# Shaping a minibinder against a lipocalin-like domain

The target was a lipocalin-like domain-containing protein.

Target sequence: MKREVFAVLWGLILFGCNPTEEKSLQPLVITESNLVGHWQCNYKLSGIKSRVQVKYHENGSFDGRVFLNYPVTTGKGAVRFELVTGGSWTLTGTRLTETFTLLELDSTNASGHELSEPVAEELRQTKWLVTTVSALYAQEMHLLESDGRQTLCRRIEP

Starting binder: MSEIEKELRKFLKELKEKLKKFKKGIKQVKKSKGIMSEETFKFMFGFSIFVNISMLKFDELKAKVGEKEKEIAKEVLDVIKEAEKLFEELEKLF

In silico complex, binder last:
């Protein structure tokens, strides 16, 4: 358990960042103004890989897209879902809260069609998400999830 | 008892019941000896969804947890982490 958590968290950081860059980048103060912008976060839990693209606006709103992928070995191909998200965000200290006004299944590939209703139902019941910003740099942000996992986010261009 | 504690205890009961059902299916998956049939695939995907949905629900509830509810919240998380571990062990068969 402890080894698996550490390996996943630190492995993602090492694999997601080219190690030729200096790790001495100065951390930024964790503030709303420093979080504003467009981020891509990568997350995996129990076979589902998620790539999250989110834009935090100065006015306290956010919008984004989530790409879910479940690899399959049966020859039917991967199950893929795209979600669309939007709502409001706040940062209190290091606690980041996203309150959804939009969280919907936007599309799925053929393999995902028959499986989409359980996903859509859960999305309709999800009202907010709370996470902790554990570190912030000019081009990357580390999030601490409620289960202790860390997620690496990298700033991306609009 | 607080409203969030009632919610957590209800969720814990539901998680344990669902996990028990998934545990029964694990025996059948192990008999597949690494072959991903249609039936095994649907089971594995359903299990993956269960873990992911459970964690999302826990994230929502955790926002309301105070000092008095920390122990029951930990019990809930422990069950979800058990489910995650079981799924990861099954995934290694393929």
């Amino acid at each position: 358990m402890k080894r698996e958590v550490f390996a996943v968290l630190w492995g993602l950081i090492l694999f997601g960042c080219n190690p030729t860059e200096e790790k001495s980048l100065q951390p930024l103060v964790i503030t709303e103004s420093n979080l504003v912008g467009h981020w891509q976060c990568n997350y995996k839990l129990s076979g589902i890989k998620s790539r999250v693209q989110v834009k935090y606006h100065e006015n306290g709103s956010f919008d984004g897209r989530v790409f879910l992928n479940y690899p399959v070995t049966t020859g039917k191909g991967a199950v893929r879902f795209e979600l669309v998200t939007g709502g409001s965000w706040t940062l209190t200290g290091t606690r980041l809260t996203e309150t959804f006004t939009l969280l919907e299944l936007d599309s799925t590939n053929a393999s995902g069609h028959e499986l989409s209703e359980p996903v859509a139902e859960e999305l309709r019941q999800t009202k907010w998400l709370v996470t902790t910003v554990s570190a912030l740099y000019a081009q990357e942000m580390h999030l601490l999830e409620s289960d202790g996992r860390q997620t690496l986010c990298r700033r991306i261009e609009p | 008892m607080s409203e969030i504690e009632k919610e957590l205890r209800k969720f814990l009961k539901e998680l344990k019941e669902k996990l028990k059902k998934f545990k029964k299916g694990i025996k059948q998956v192990k008999k597949s000896k690494g072959i991903m049939s249609e039936e095994t695939f649907k089971f594995m995907f359903g299990f993956s969804i269960f873990v992911n949905i459970s964690m999302l629900k826990f994230d929502e509830l955790k926002a309301k947890v105070g000092e008095k509810e920390k122990e029951i919240a930990k019990e809930v998380l422990d069950v979800i982490k058990e489910a995650e571990k079981l799924f990861e062990e099954l995934e290694k068969l393929f």

Every structure and outcome here was computed, and none was measured in a lab.

## Helix 2 aromatics and the edges of the interface

Step 1 changed the binder's Phe41 to Trp, Phe45 to Tyr and Phe87 to Met. Predicted target engagement fell relative to the reference, the best design so far. Phe41 and Phe45, on helix 2, had shared the target's Tyr70 and Val79, while Phe87, on helix 3, lay against target Ser46 and Gly47. The variant could not be placed reliably; perhaps larger, more polar rings fitted that hydrophobic patch poorly.

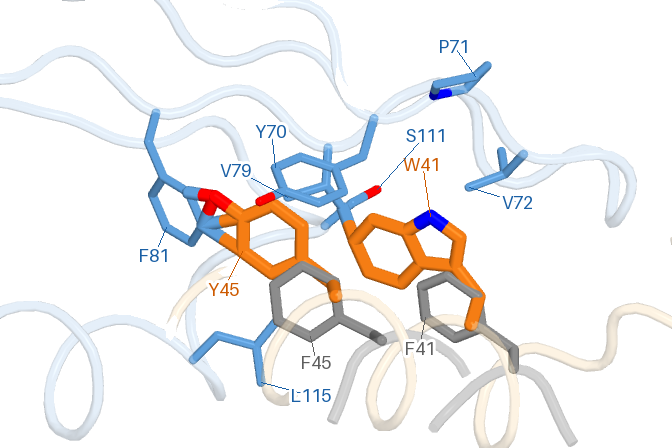
Phe41 to Trp and Phe45 to Tyr near target Tyr70, Val79 and Phe81, with old side chains gray, new ones orange and target residues blue. In every panel, a dashed line is a polar contact in that particular model; the text follows the consensus of the predictions, so the two can differ.

Step 2 combined Glu38 to Phe, Phe45 to Tyr and Val51 to Glu, a set predicted to reduce affinity. Again no trustworthy pose emerged. Glu38 had formed a salt bridge with target Lys76, and Val51 had touched target Leu45. Tyr45 was common to both setbacks, but was never tested alone.

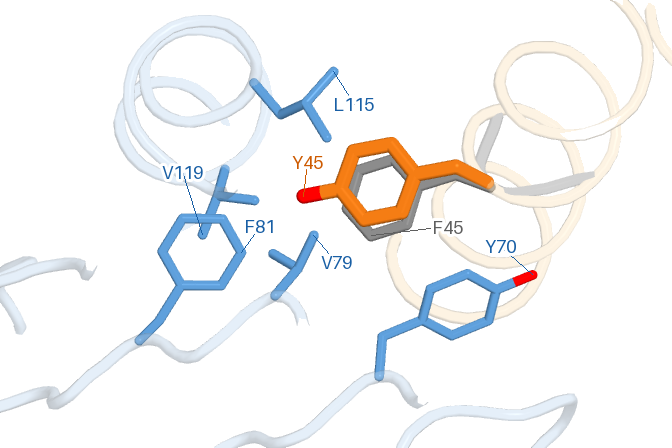
Phe45 to Tyr, overlaid on the reference pose, near target Tyr70, Phe81 and Leu115.

Step 3 introduced Ala63 to Leu, Glu84 to Ile and Phe87 to Met, and the modelled interaction stayed about the same. Leu63 reached target Arg95, Trp128 and Val130, and Met87 traded target Gly47 for Tyr70. Ile84 kept its contact with target Leu45 but gave up both a salt bridge to Arg149 and a like-charge encounter with Asp147. Gains and losses may have cancelled.

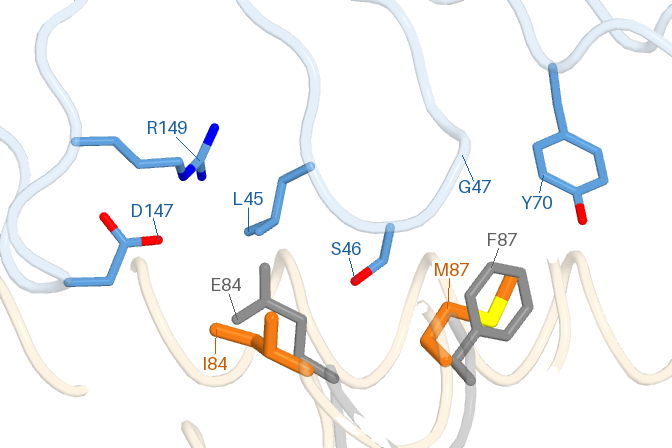
Glu84 to Ile and Phe87 to Met beside target Leu45, Ser46, Tyr70 and Arg149.

Step 4, Ala63 to Ile with Phe87 to Leu, underperformed the reference in predicted binding and left the pose uncertain. Ala63 had only grazed target Trp128 and Val130, and Phe87 had covered the Ser46 loop. Similar side chains were tolerated in step 3, so the contacts offered no clear explanation.

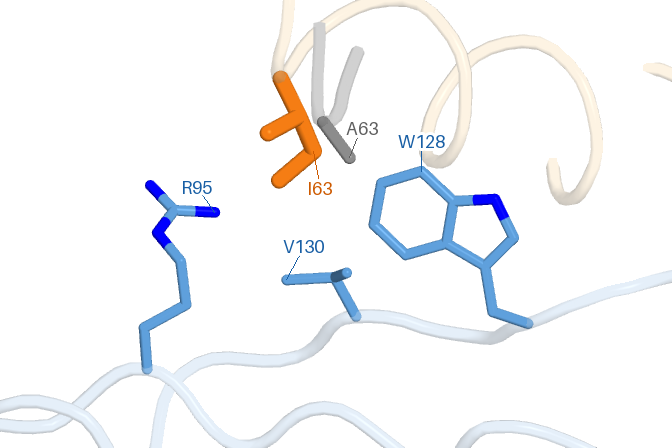
Ala63 to Ile near target Arg95, Trp128 and Val130.

Step 5 paired Phe45 to Arg with Ile53 to Ala, and was expected to come out behind the reference. No dependable pose was found. Ile53 had rested on target Glu122, and Phe45 among target Tyr70, Val79, Phe81 and Leu115, where burying a charge would probably be costly.

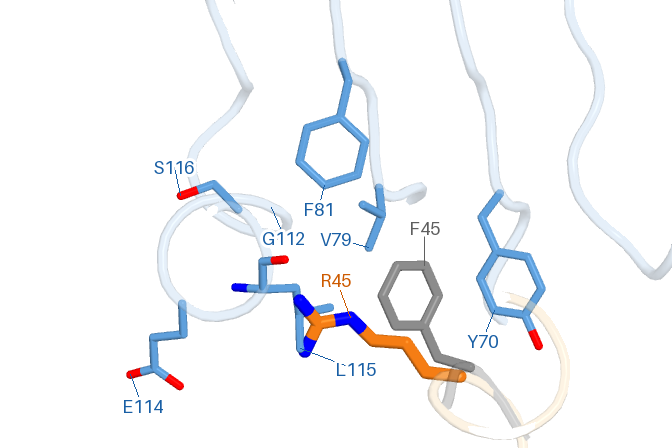
Phe45 to Arg, overlaid on the reference pose, near target Tyr70, Val79, Phe81 and Leu115.

## The middle of helix 2 and its neighbors

Step 6 applied Ile49 to Leu and Asp59 to Asn, which strongly favored predicted binding. Ile49 had hardly reached the target, whereas Leu49 packed against Pro118 and Val119 on a target helix. Asp59 had sat near the target's negatively charged Glu145. Neutral Asn59 kept the hydrogen bond to target Ser146, added one to the Val130 backbone and touched Leu129. Better packing and less repulsion could both have helped, and this became the reference.

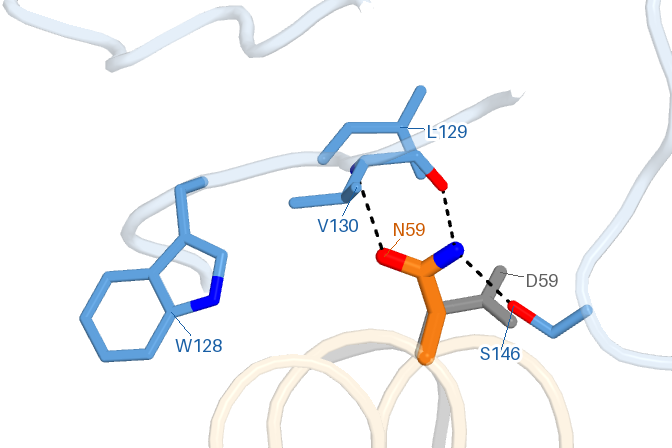
Asp59 to Asn beside target Leu129, Val130 and Ser146.

Step 7 changed Ser37 to Tyr and Ile53 to Lys. Computed engagement dropped sharply, with no reliable pose. Ser37, in a binder loop, had made no steady contact, and Ile53 had leaned on target Glu122. Lysine might seem a natural partner for that glutamate, so the contacts left this loss unexplained.

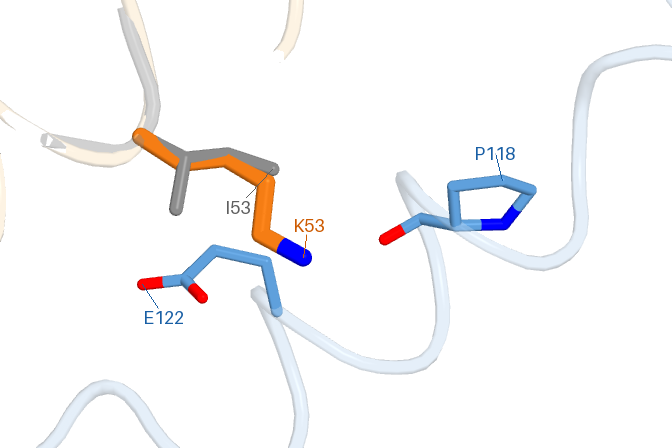
Ile53 to Lys, overlaid on the reference pose, near target Pro118 and Glu122.

Step 8 brought Asn52 to Val, Glu84 to Tyr and Phe87 to His, together predicted to cut affinity severely. Val52 still touched target Leu45 but could not replace asparagine's hydrogen bond to its backbone. Tyr84 lost the salt bridge to target Arg149, and binder Lys81 lost its own to Asp147. A new hydrogen bond from His87 to target Ser46 apparently did not compensate.

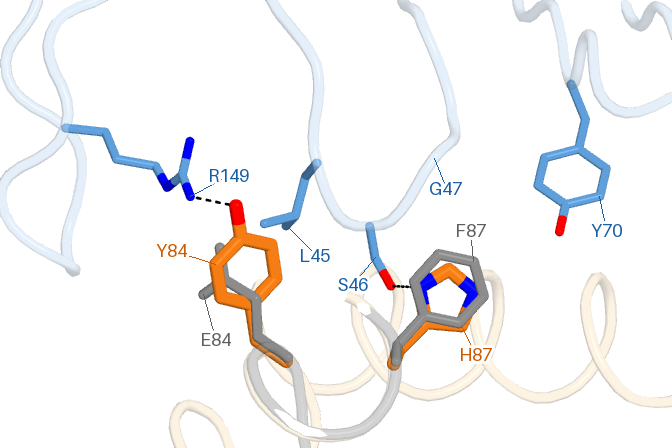
Glu84 to Tyr and Phe87 to His near target Leu45, Ser46 and Arg149.

Step 9 introduced Ser48 to Ile, Asn52 to Tyr and Glu84 to Met, and the modelled interaction weakened greatly. The variant had no convincing placement. Ser48 and Asn52 had hydrogen-bonded to the backbone of target Ser46 and Leu45, respectively. Bulkier replacements probably broke those bonds and crowded the surface, while Met84 could not form a salt bridge.

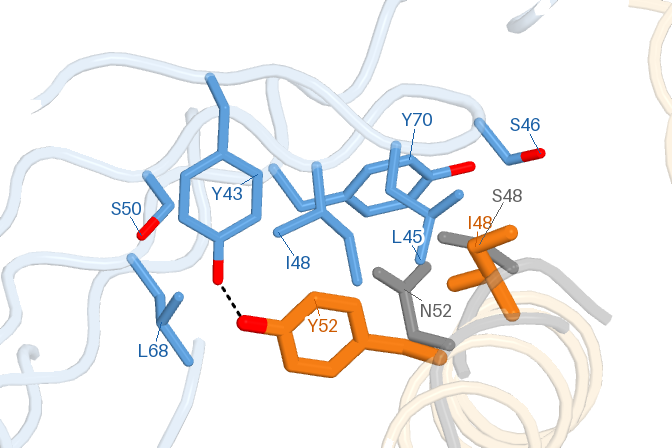
Ser48 to Ile and Asn52 to Tyr near target Leu45, Ser46, Ile48 and Tyr70.

## Around the target's Trp128 and Asp147

Step 10, Glu60 to Met, Lys62 to Phe and Ala63 to Ser, outperformed the reference in predicted binding. Met60 lay along target Thr126, Lys127 and Trp128, trading glutamate's hydrogen bonds for nonpolar packing. Ser63 added a hydrogen bond to target Trp128 and touched Val130. Phe62 lost lysine's bond to the target's Ser146 backbone, so the gain more plausibly came from positions 60 and 63. All three were carried forward.

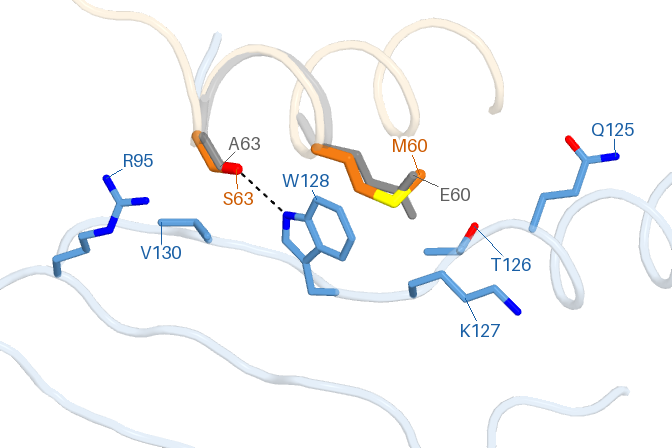
Glu60 to Met and Ala63 to Ser beside target Thr126, Lys127, Trp128 and Val130.

Step 11 combined Val51 to Tyr, Leu77 to His and Glu84 to Arg, and was expected to land far behind the reference. Tyr51 and Arg84 both bonded to target Asp147, but Arg84 also faced the positive Arg149, and His77 largely lost leucine's packing on Asp147. Binder Asn52 lost its hydrogen bond to the target's Leu45 backbone, suggesting that helix 2 had been nudged out of place.

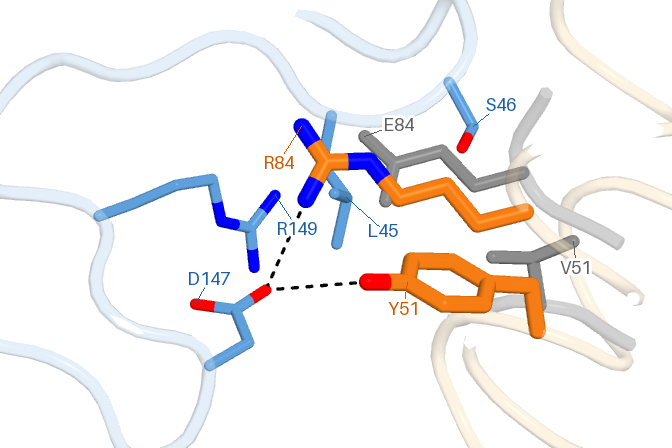
Glu84 to Arg and Val51 to Tyr near target Leu45, Asp147 and Arg149.

Step 12 applied Met55 to Leu, Phe58 to Tyr and Asn59 to Ser, which disfavored predicted binding. Leu55 still touched target Leu45 and Asp147, and Ser59 kept the bond to the Val130 backbone, but Tyr58 left Ser146. Binder Leu49 also slipped off target Pro118, and Met60 off Thr126 and Lys127. Those losses may have outweighed a new salt bridge from binder Lys57 to target Glu122.

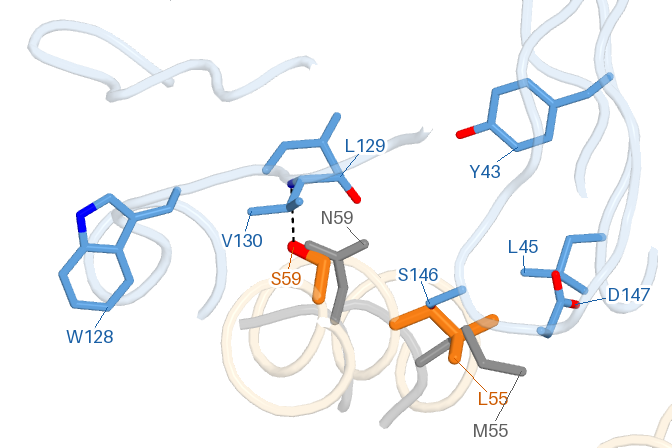
Asn59 to Ser and Met55 to Leu near target Leu45, Leu129, Val130 and Asp147.

Step 13 changed Phe58 to Ile, Phe62 to Met and Leu77 to Tyr, and computed engagement declined. Tyr77 gained a hydrogen bond to target Ser146, but neither Ile58 nor Met62 held a steady contact, and binder Ser63 lost its hold on target Arg95 and Val130. As in step 12, losing Phe58's packing on Ser146 may have contributed.

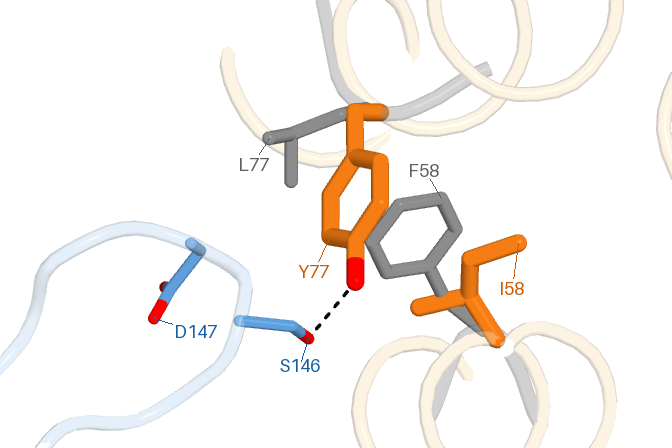
Leu77 to Tyr and Phe58 to Ile beside target Ser146 and Asp147.

Step 14 paired Met44 to Thr with Ser63 to Trp and was predicted to be roughly affinity-neutral, so the reference stayed. Position 44 only brushed target Tyr70 either way. Trp63 gave up serine's hydrogen bond to target Trp128 but packed against Arg95 and bonded to the Val130 backbone, apparently an even exchange.

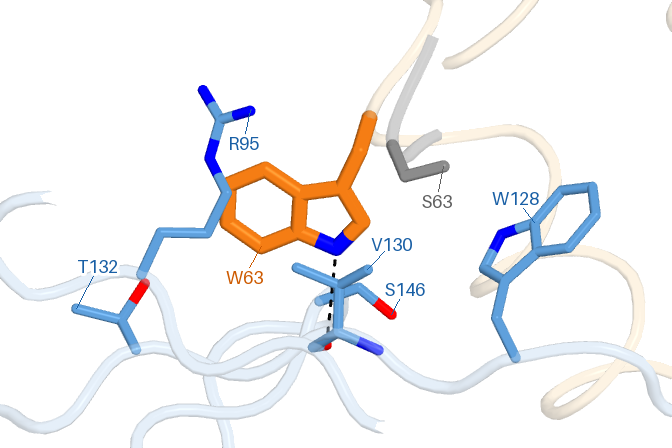
Ser63 to Trp near target Arg95, Trp128 and Val130.

## The target's Ser46 loop and Leu129 strand

Step 15 introduced Phe47 to Leu, Ile53 to Ala and Phe87 to Tyr, and the modelled interaction strengthened. Position 47 made no steady contact before or after, and Ala53 still touched target Glu122. Tyr87 kept the ring against target Ser46 and Gly47 while adding packing and a hydrogen bond to Tyr70, making it the likeliest contributor. This became the reference. Ala53's presence here also pointed to Arg45 as the trouble in step 5.

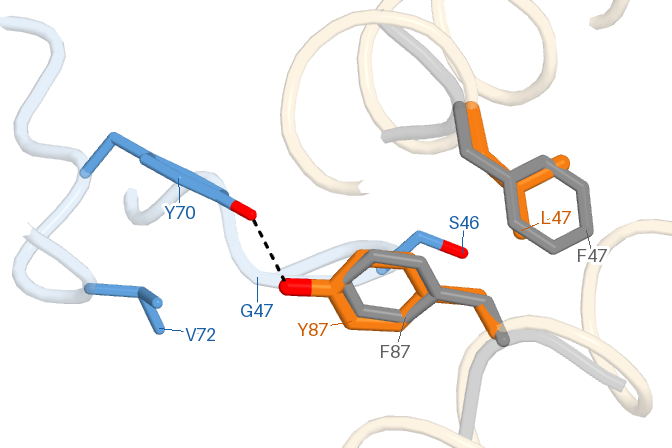
Phe87 to Tyr and Phe47 to Leu near target Ser46, Gly47 and Tyr70.

Step 16, Leu56 to Arg, Met60 to Leu and Phe62 to Leu, fell short of the reference in predicted binding. Arg56 barely reached target Leu129, which leucine had packed against. Leu60 kept target Trp128 but lost Thr126 and Lys127, probably for lack of methionine's reach. Leu62's closer contact with target Ser146 did not make up the difference.

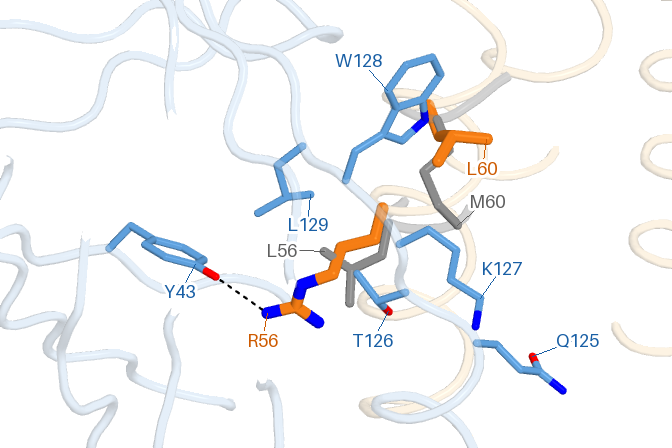
Met60 to Leu and Leu56 to Arg beside target Thr126, Lys127, Trp128 and Leu129.

Step 17 combined Leu56 to Tyr, Met60 to Ala and Lys81 to Ile, and was expected to trail the reference. Tyr56 gained a hydrogen bond to target Tyr43, but Ala60 reached only Trp128, and Ile81 gave up the salt bridge to Asp147. Binder Asn59 and Ser63 also lost their bonds to target Val130 and Trp128, suggesting a looser hold on that strand.

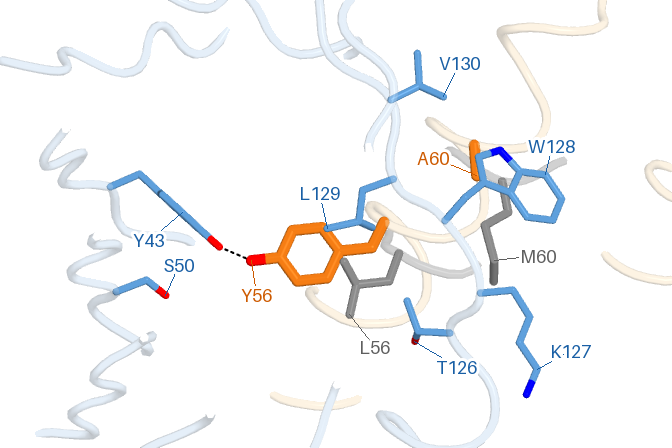
Met60 to Ala and Leu56 to Tyr near target Tyr43, Trp128 and Leu129.

Step 18 applied Met55 to Asn, Asn59 to Tyr and Met60 to Leu, which worked against predicted binding. Asn55 lost contact with target Asp147. Tyr59 left target Leu129 and Val130 to hydrogen-bond with Asp147 and Arg149, and Leu60 again touched only Trp128. Every variant that replaced Met60 fared worse, though none isolated that mutation.

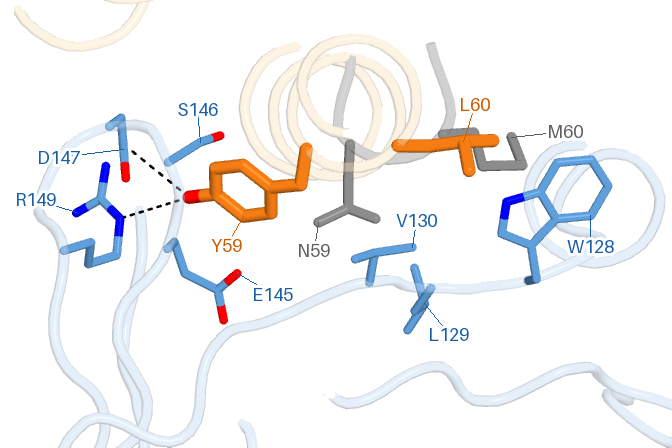
Asn59 to Tyr and Met60 to Leu near target Trp128, Val130, Asp147 and Arg149.

## What this target wants

The best design came from step 15 and carried the mutations of steps 6, 10 and 15. It was predicted to bind far better than the start, with a confidently modelled interface.

Final binder: MSEIEKELRKFLKELKEKLKKFKKGIKQVKKSKGIMSEETFKFMFGLSLFVNASMLKFNMLFSKVGEKEKEIAKEVLDVIKEAEKLYEELEKLF

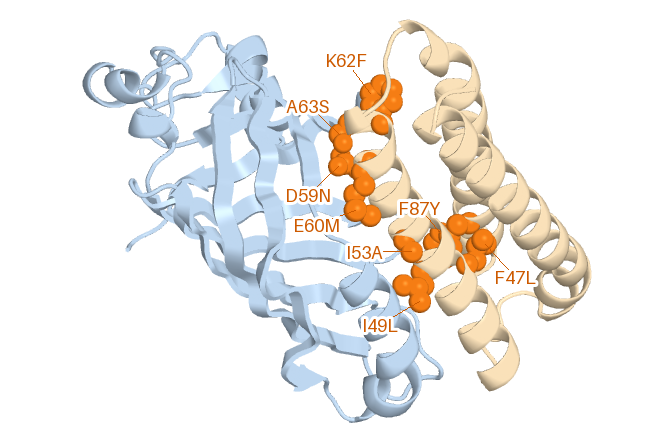
The final complex, with the target pale blue, the binder pale orange and side chains that differ from the start as orange spheres.

Because mutations came in groups, preferences at single positions remain inferences. The predictions favor phenylalanines at binder positions 41 and 45 against the hydrophobic patch of target Tyr70, Val79, Phe81 and Leu115, with Leu49 on Pro118 and Val119. At the target's Leu45 and Ser46, they favor small polar side chains that bond to backbone, Ser48 and Asn52, with Val51 alongside and Tyr87 reaching Tyr70.

Along the target's Thr126 to Val130, they favor hydrophobic Leu56, neutral Asn59 and long, flexible Met60, while position 63 accepts serine or tryptophan. Around target Ser146 and Asp147, they favor keeping the binder's Met55, Phe58, Leu77 and Lys81.

They argue against polarity or charge at binder position 45, bulk at 48, 51 and 52, an acid at 59, a shorter side chain at 60, and arginine at 84, beside target Arg149. New hydrogen bonds rarely paid off in the models when existing contacts were lost along the way.